# Shaping a nanobody against a DarT family protein

The target is a DarT ssDNA thymidine ADP-ribosyltransferase family protein from Pseudomonadota.

Target sequence: MLNLIAMLRHPLNAAILSADQSTRGLIVEAAVEKRKIKFVWHFTRLENLDSILLNGLVPRAILEAQSTSAIYNDAYRLDGEKAANCLSIGHPNYKMFFSLRQHNPQQEWVVLACKPSILWLKDCAFCYENAASSNVKAIPLASRKGLGAFEKLFSPADGKPCRTDLKLPDDCPTNPQAEVLVFDIIEPKYILGAVCQSSSRRDELKAKYPNFGFLYHKSLFSARMDYSHWK

Starting nanobody: QWQLVESGGGLVQAGGSLRLSCTASGFTFSDLVMGWYRQTAGNEREWVALINSRGVSVYADSVKGRFTISRDNAKNTVYLQMNSLKPEDTAVYYCTARNDDDDYDRFGRYWGQGTPVTVSS

Co-folded model of the target and the binder:
Amino acid sequence: MLNLIAMLRHPLNAAILSADQSTRGLIVEAAVEKRKIKFVWHFTRLENLDSILLNGLVPRAILEAQSTSAIYNDAYRLDGEKAANCLSIGHPNYKMFFSLRQHNPQQEWVVLACKPSILWLKDCAFCYENAASSNVKAIPLASRKGLGAFEKLFSPADGKPCRTDLKLPDDCPTNPQAEVLVFDIIEPKYILGAVCQSSSRRDELKAKYPNFGFLYHKSLFSARMDYSHWK
Amino acid sequence: QWQLVESGGGLVQAGGSLRLSCTASGFTFSDLVMGWYRQTAGNEREWVALINSRGVSVYADSVKGRFTISRDNAKNTVYLQMNSLKPEDTAVYYCTARNDDDDYDRFGRYWGQGTPVTVSS
Repeated sequence: MLNLIAMLRHPLNAAILSADQSTRGLIVEAAVEKRKIKFVWHFTRLENLDSILLNGLVPRAILEAQSTSAIYNDAYRLDGEKAANCLSIGHPNYKMFFSLRQHNPQQEWVVLACKPSILWLKDCAFCYENAASSNVKAIPLASRKGLGAFEKLFSPADGKPCRTDLKLPDDCPTNPQAEVLVFDIIEPKYILGAVCQSSSRRDELKAKYPNFGFLYHKSLFSARMDYSHWK
Repeated sequence: QWQLVESGGGLVQAGGSLRLSCTASGFTFSDLVMGWYRQTAGNEREWVALINSRGVSVYADSVKGRFTISRDNAKNTVYLQMNSLKPEDTAVYYCTARNDDDDYDRFGRYWGQGTPVTVSS
């Protein structure tokens, strides 16, 4: 099942095949270090947290395949988005996060803090805007991987002030809807902890999961400071 | 029990050269990614260079062309040759090691104690 999913997402990887995995990883690691990236973010519903801390971040397609006997017949429904975990560098995708929270205001969320080593140890696609956008989808998946795609996250955006004028930190992608698709399970060892919506939830989770870090902090549930430039 | 021991730091005039060494013990050295970071007072550690188990090296922009990382697997030693030194290169230099398939977090990356380098103008 997992090997079939991996095969379906890599039909044309000639440029990647010219470099060994260790060397490709080292090059991306260097770029991550240059950007001073300390965390990779993933927002999720609170009820998912217990499973995530036990089993890791599991792509939706794998979770669906494990839940019914029809899973063997459903391999064809797997696509890039369902086969991947969706993460953010610098700041959560606040536009998508706000939209999801408005659809169910009673739903409680957490923002997972993950190790940046995911970016060079896992199979990642770097999407310089929302992964579902027509501009990103027009780029072959193989061209959304590697150093060039990573660096495009930080390129100037058409019709926007430069990054300096937007006052963007080194570790924030230019477009607030930029995303990283991770085509693999992200094991619990990559998860440092979570940021909670309330201090009472933070304290409850600290008591329940003493080996993970928990914080209460409003900033990751809010827009970036440059939000007025992004409509 | 593992150990990383740096040596070769000291005082040098701007434009001069130094060679830092780091000897590793308690590892399978040929499997490691080795590296150098540096730290100035009041700042986070800054990446300088990495070299993988196959000898491929990468550098921070501020040192590219002036610094060379290399390794001698027979001696379990990584080197940082620092040429054309500037006062901005003044820092404590730390050797690091990790396995090729590990992340670089505080549990998967090993650090030496550091060797101070001072570049006078």

The site centres on a helical stretch of the target, where nonpolar Leu26 and Ala30 lie beside charged Glu29, Glu33 and Lys34. Numbering is sequential along each chain and follows no antibody scheme. All structures and effects on binding are computed, not measured.

## Variant 1

Binder Leu50, in CDR2, rests against target Leu26 and Glu29, while Asp101, in CDR3, grazes target Leu121. Is p.Leu50Phe + p.Asp101Glu expected to enhance or reduce affinity?

Prediction: It is expected to enhance it, and the variant becomes the working design. Phe50 keeps the leucine's partners and adds target Glu33, while Glu101 brushes target Ser18. Binder Asn52 gains a hydrogen bond to target Thr23, and binder Asp103 a salt bridge to target Lys189. The broader ring may cover the helix better, but neither substitution is tested alone.

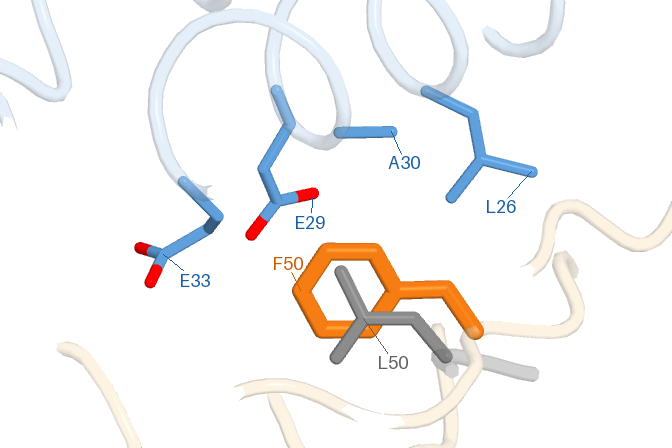
The p.Leu50Phe substitution, with the old side chain gray, the new one orange, and target Leu26, Glu29, Ala30 and Glu33 blue. Each close-up shows one of several predicted models, with close polar atoms joined by dashes; only those that persist from model to model count as bonds in the text.

## Variant 2

In CDR3, Arg106 lies against target Lys189. Does p.Arg106Val make this a better binder?

Prediction: No, a worse one, so Arg106 stays. Val106 only skims target Lys115 and Leu192. Binder Asn52 and Val56 both lose target Thr23, with Asn52 hydrogen-bonding to target Ser22 instead. Valine may be too short to replace the arginine's packing.

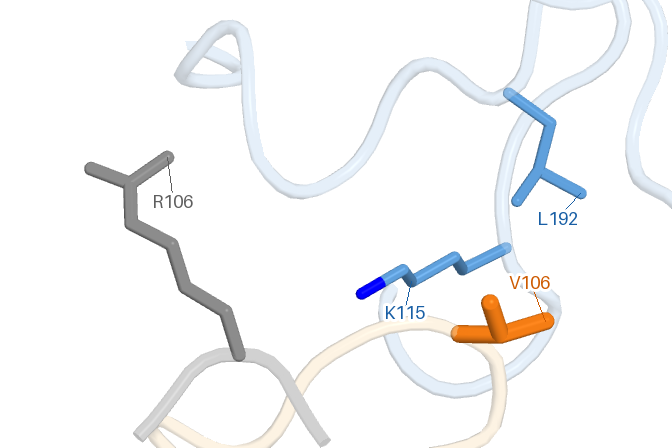
The p.Arg106Val substitution near target Lys115 and Leu192, with the old binder laid onto the new pose.

## Variant 3

Binder Val33 (CDR1) and Glu101 lightly touch target Leu26 and Ser18 respectively, and Val56 (CDR2) leans on target Thr23. Does p.Val33Asp + p.Val56Phe + p.Glu101Thr strengthen the binder's hold?

Prediction: No, binding gets far weaker, and the variant is dropped. It cannot be placed reliably on the target. A charge near nonpolar target Leu26 or crowding by the new ring could be responsible.

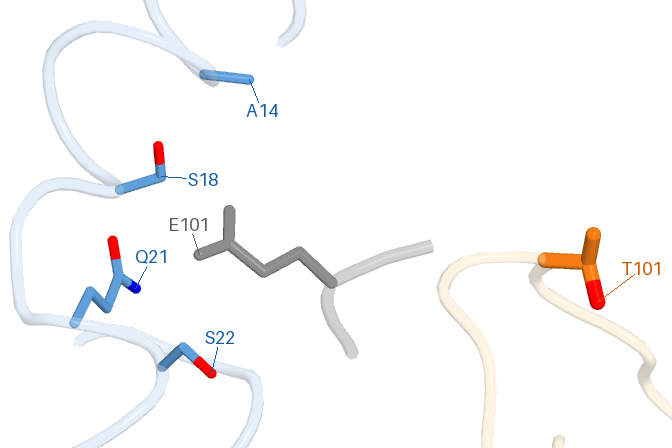
The p.Glu101Thr substitution, overlaid on the earlier pose near target Ala14, Ser18, Gln21 and Ser22.

## Variant 4

Binder Phe50 covers target Leu26, Glu29 and Glu33, while Ser53 in CDR2 has no lasting partner. Is p.Phe50His + p.Ser53Asn good or bad news for binding?

Prediction: Bad news: binding suffers greatly, and neither substitution is kept. No dependable complex emerges. Histidine's smaller, more polar ring may suit target Leu26 poorly, though Asn53 could also contribute.

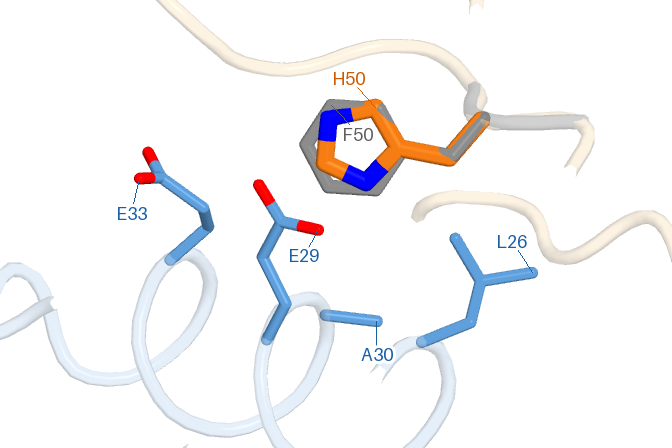
The p.Phe50His substitution, overlaid on the earlier pose beside target Leu26, Glu29, Ala30 and Glu33.

## Variant 5

Binder Phe50 sits on the helix, Glu101 grazes target Ser18, and Arg106 meets target Lys189. Does p.Phe50Leu + p.Glu101Asp + p.Arg106Tyr bind more tightly or more loosely than the working design?

Prediction: Far more loosely, so it is set aside. Its placement is uncertain. Undoing variant 1 plausibly costs packing, and the tyrosine's share cannot be separated out.

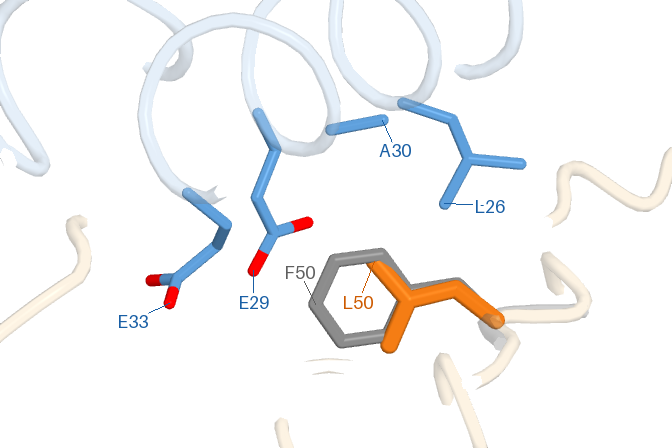
The p.Phe50Leu substitution, overlaid on the earlier pose beside target Leu26, Glu29, Ala30 and Glu33.

## Variant 6

Binder Val56 contacts target Thr23, while Arg98 and Asp103 in CDR3 form salt bridges with target Glu29 and Lys189 respectively. Should p.Val56His + p.Arg98Glu + p.Asp103Gly raise or lower affinity?

Prediction: It should lower it sharply, and the working design stands. The new contacts are unclear, but Glu98 would probably repel target Glu29, and glycine has no charge to offer the lysine.

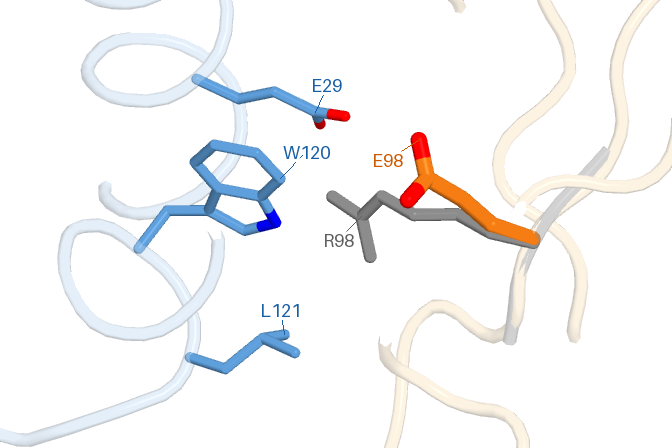
The p.Arg98Glu substitution, overlaid on the earlier pose near target Glu29, Trp120 and Leu121.

## Variant 7

Arg54 in CDR2 makes no consistent contact, whereas binder Phe50 covers the helix and Glu101 skims target Ser18. Does p.Phe50Leu + p.Arg54Gly + p.Glu101Asp improve the binder?

Prediction: No, it makes a much worse one and is discarded. No trustworthy arrangement is found. Reversing variant 1 may again be costly, and glycine could also loosen CDR2.

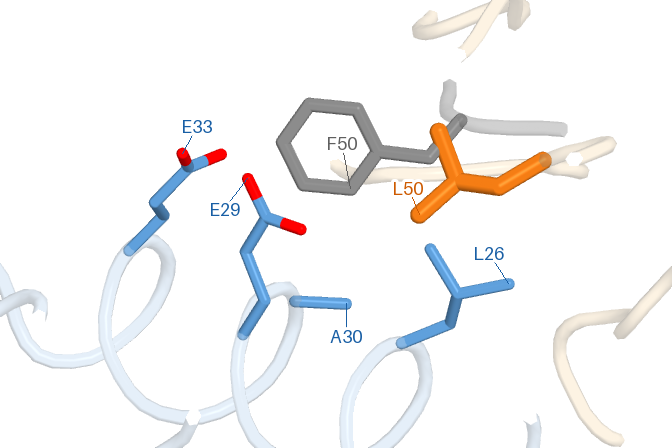
The p.Phe50Leu substitution with target Leu26, Glu29, Ala30 and Glu33.

## Variant 8

Binder Arg54 still lacks a steady partner on the target. Does p.Arg54Phe strengthen the binder's grip?

Prediction: Yes, it strengthens binding, and Phe54 joins the working design. The ring settles against target Ser18, Ala19 and Ser22, and binder Asp103 switches its salt bridge from target Lys189 to Lys115. The small serine and alanine side chains probably let a flat ring lie close, burying surface the flexible arginine leaves unused.

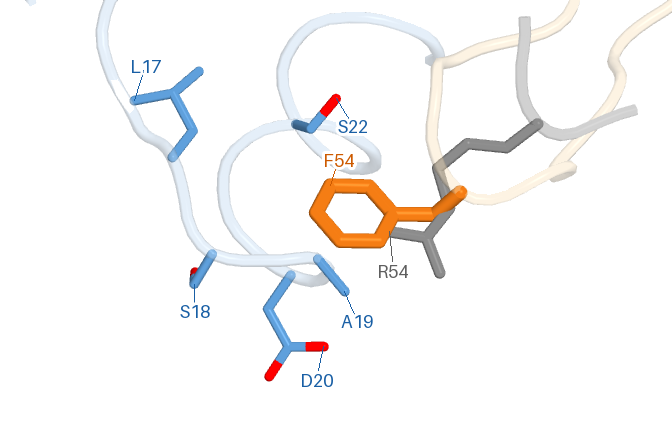
The p.Arg54Phe substitution with target Leu17, Ser18, Ala19, Asp20 and Ser22.

## Variant 9

Asn52 in CDR2 hydrogen-bonds to target Thr23 and touches Leu26. Binder Asp103 pairs with target Lys115 and rests on Tyr190. Is p.Asn52Asp + p.Asp103Glu good or bad news for binding?

Prediction: Bad news: binding falls steeply, so both original residues stay. The binder's position is unresolved. Aspartate lacks asparagine's hydrogen-bond donor, which may matter here, and the longer glutamate may fit its lysine less well.

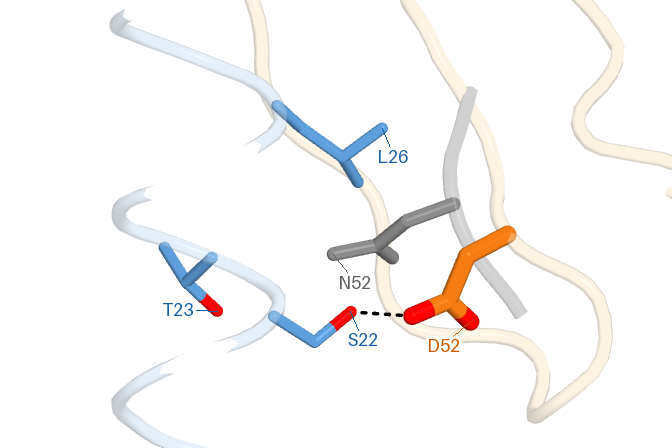
The p.Asn52Asp substitution with target Ser22, Thr23 and Leu26.

## Variant 10

Phe107 in CDR3 has no stable target contact. Does p.Phe107Asp bind more tightly or more loosely than the working design?

Prediction: Neither; it binds about as well and is not adopted. Asp107 just reaches target Lys115, apparently too glancingly for the opposite charges to help.

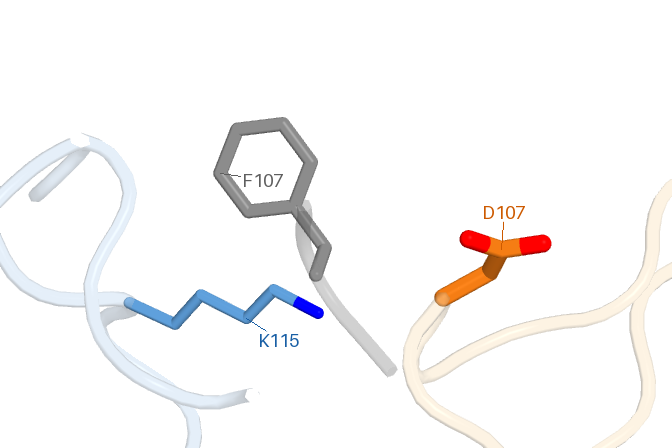
The p.Phe107Asp substitution near target Lys115, with the old binder laid onto the new pose.

## Variant 11

Asp100 in CDR3 sits against target Leu17. Is p.Asp100Trp expected to be affinity-enhancing or affinity-reducing?

Prediction: Strongly reducing, so Asp100 remains. The variant has no reliable placement. Although a leucine neighbour might seem to invite a nonpolar group, tryptophan may be too bulky here, or the lost acid may matter.

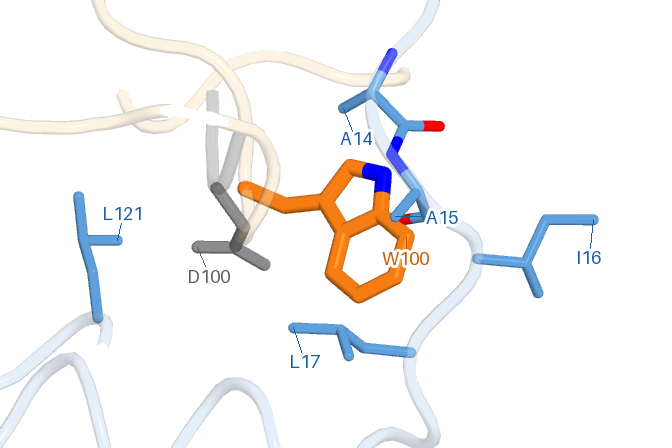
The p.Asp100Trp substitution, overlaid on the earlier pose near target Ala14, Leu17 and Leu121.

## Variant 12

Binder Asn52 engages target Thr23 and Leu26, while binder Phe107 has no regular partner. Does p.Asn52Gln + p.Phe107Val make a better binder?

Prediction: No, a far worse one, and it is rejected. Its contacts cannot be read with confidence. Since position 107 tolerates aspartate, suspicion falls on Gln52, whose extra length may misplace the amide.

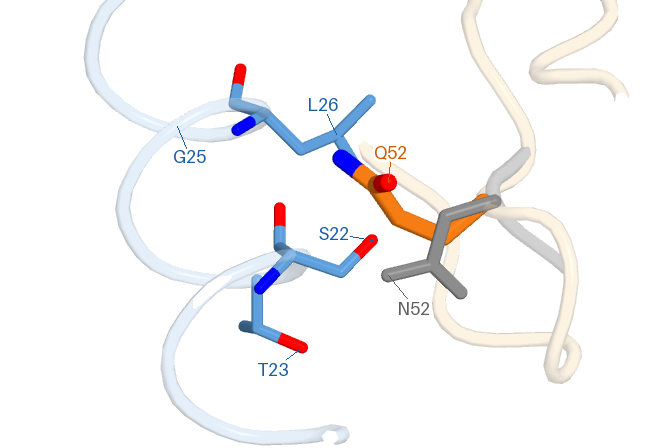
The p.Asn52Gln substitution, overlaid on the earlier pose near target Ser22, Thr23, Gly25 and Leu26.

## Variant 13

Binder Arg98 forms a salt bridge with target Glu29, as binder Asp103 does with target Lys115. Does p.Arg98Tyr + p.Asp103Gln strengthen the hold on the target?

Prediction: No, binding gets much weaker, and the working design is unchanged. The binder shifts, with Tyr98 hydrogen-bonding to target Glu29 and Gln103 making a backbone hydrogen bond with target Lys189. Binder Arg109 loses its salt bridge to target Glu33, and binder Asp105 its backbone hydrogen bond to target Lys115. Neutral hydrogen bonds seem poor replacements for these charge pairs.

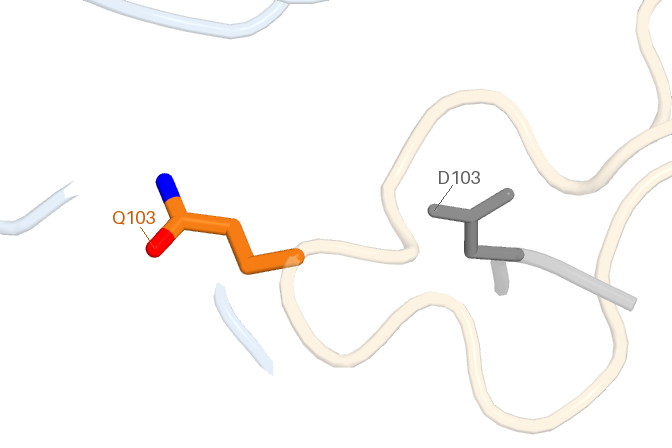
The p.Asp103Gln substitution, with the old binder laid onto the new pose and no target residue close enough to draw.

## Variant 14

Binder Phe50 and Phe54 cover the patches around target Leu26 and Ala19, while binder Arg106 now grazes target Lys115 and Leu192. Is p.Phe50Leu + p.Phe54Arg + p.Arg106Tyr good or bad news for binding?

Prediction: Bad news: binding suffers heavily, and nothing carries forward. No convincing complex results. Removing both phenylalanines probably sacrifices packing, though the tyrosine may add to the loss.

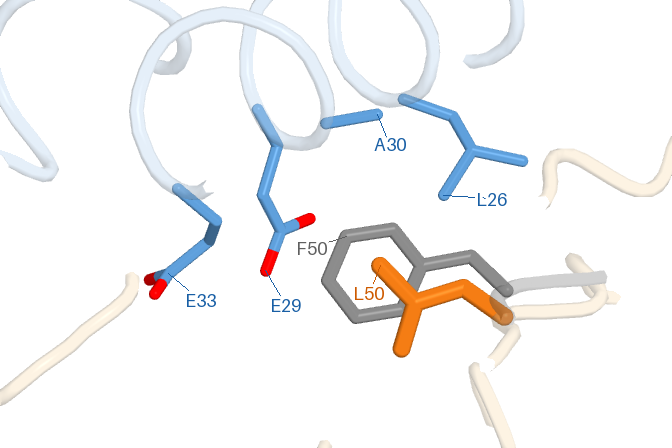
The p.Phe50Leu substitution beside target Leu26, Glu29, Ala30 and Glu33.

## Variant 15

In CDR3, Asp100 contacts target Leu17, while binder Asn99 and Tyr104 lack steady partners. Does p.Asn99Arg + p.Asp100Glu + p.Tyr104Arg bind more tightly or more loosely than the working design?

Prediction: More tightly, and all three substitutions are kept. Glu100 retains target Leu17 and adds a hydrogen bond to target Ser22, plausibly through its longer reach. Neither arginine makes a lasting contact, but indirect contributions cannot be excluded.

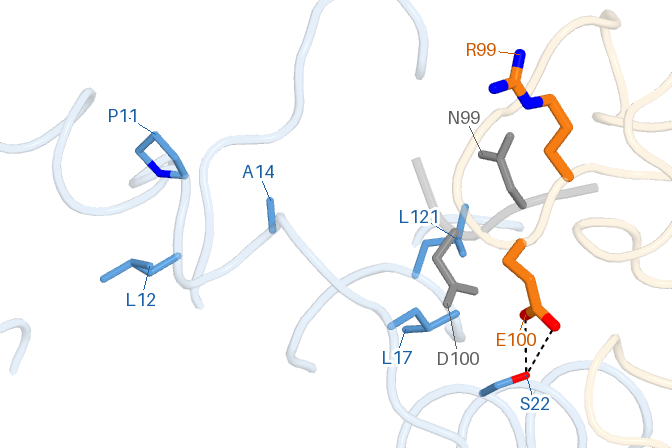
The p.Asp100Glu and p.Asn99Arg substitutions with target residues including Ala14, Leu17, Ser22 and Leu121.

## What does this target want from a binder?

Variant 15 is the best design overall, with a confidently modelled interface and far better predicted binding than the start. It carries p.Leu50Phe + p.Arg54Phe + p.Asn99Arg + p.Asp100Glu + p.Asp101Glu + p.Tyr104Arg.

Final nanobody: QWQLVESGGGLVQAGGSLRLSCTASGFTFSDLVMGWYRQTAGNEREWVAFINSFGVSVYADSVKGRFTISRDNAKNTVYLQMNSLKPEDTAVYYCTARREEDDRDRFGRYWGQGTPVTVSS

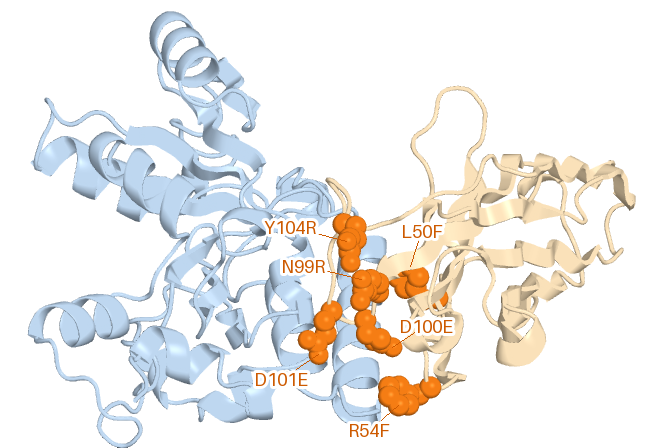
The final complex, with the target pale blue, the binder pale orange, and side chains that differ from the start as orange spheres.

In CDR2, the predictions favor aromatic rings flanking a short amide. Phe50 covers target Leu26, Glu29 and Glu33, and Phe54 covers target Ser18, Ala19 and Ser22. Between them, Asn52 hydrogen-bonds to target Ser22 and Thr23. Only Phe54 has its benefit isolated.

In CDR3, they favor positive Arg98 and Arg109 facing target Glu29, with Arg109 also reaching target Glu33. Binder Glu100 and Glu101 rest against target Leu17.

The remaining support is present from the start and never varied. Binder Tyr37 hydrogen-bonds to target Glu33, binder Trp47 and Val58 lie along the helix, and binder Glu44 and Asp61 pair with target Lys38 and Lys34 respectively.

The predictions disfavor tryptophan at binder position 100 and valine at 106. On evidence from combined substitutions only, they also discourage replacing Phe50 or Asn52, or removing the charges of Arg98 and Asp103.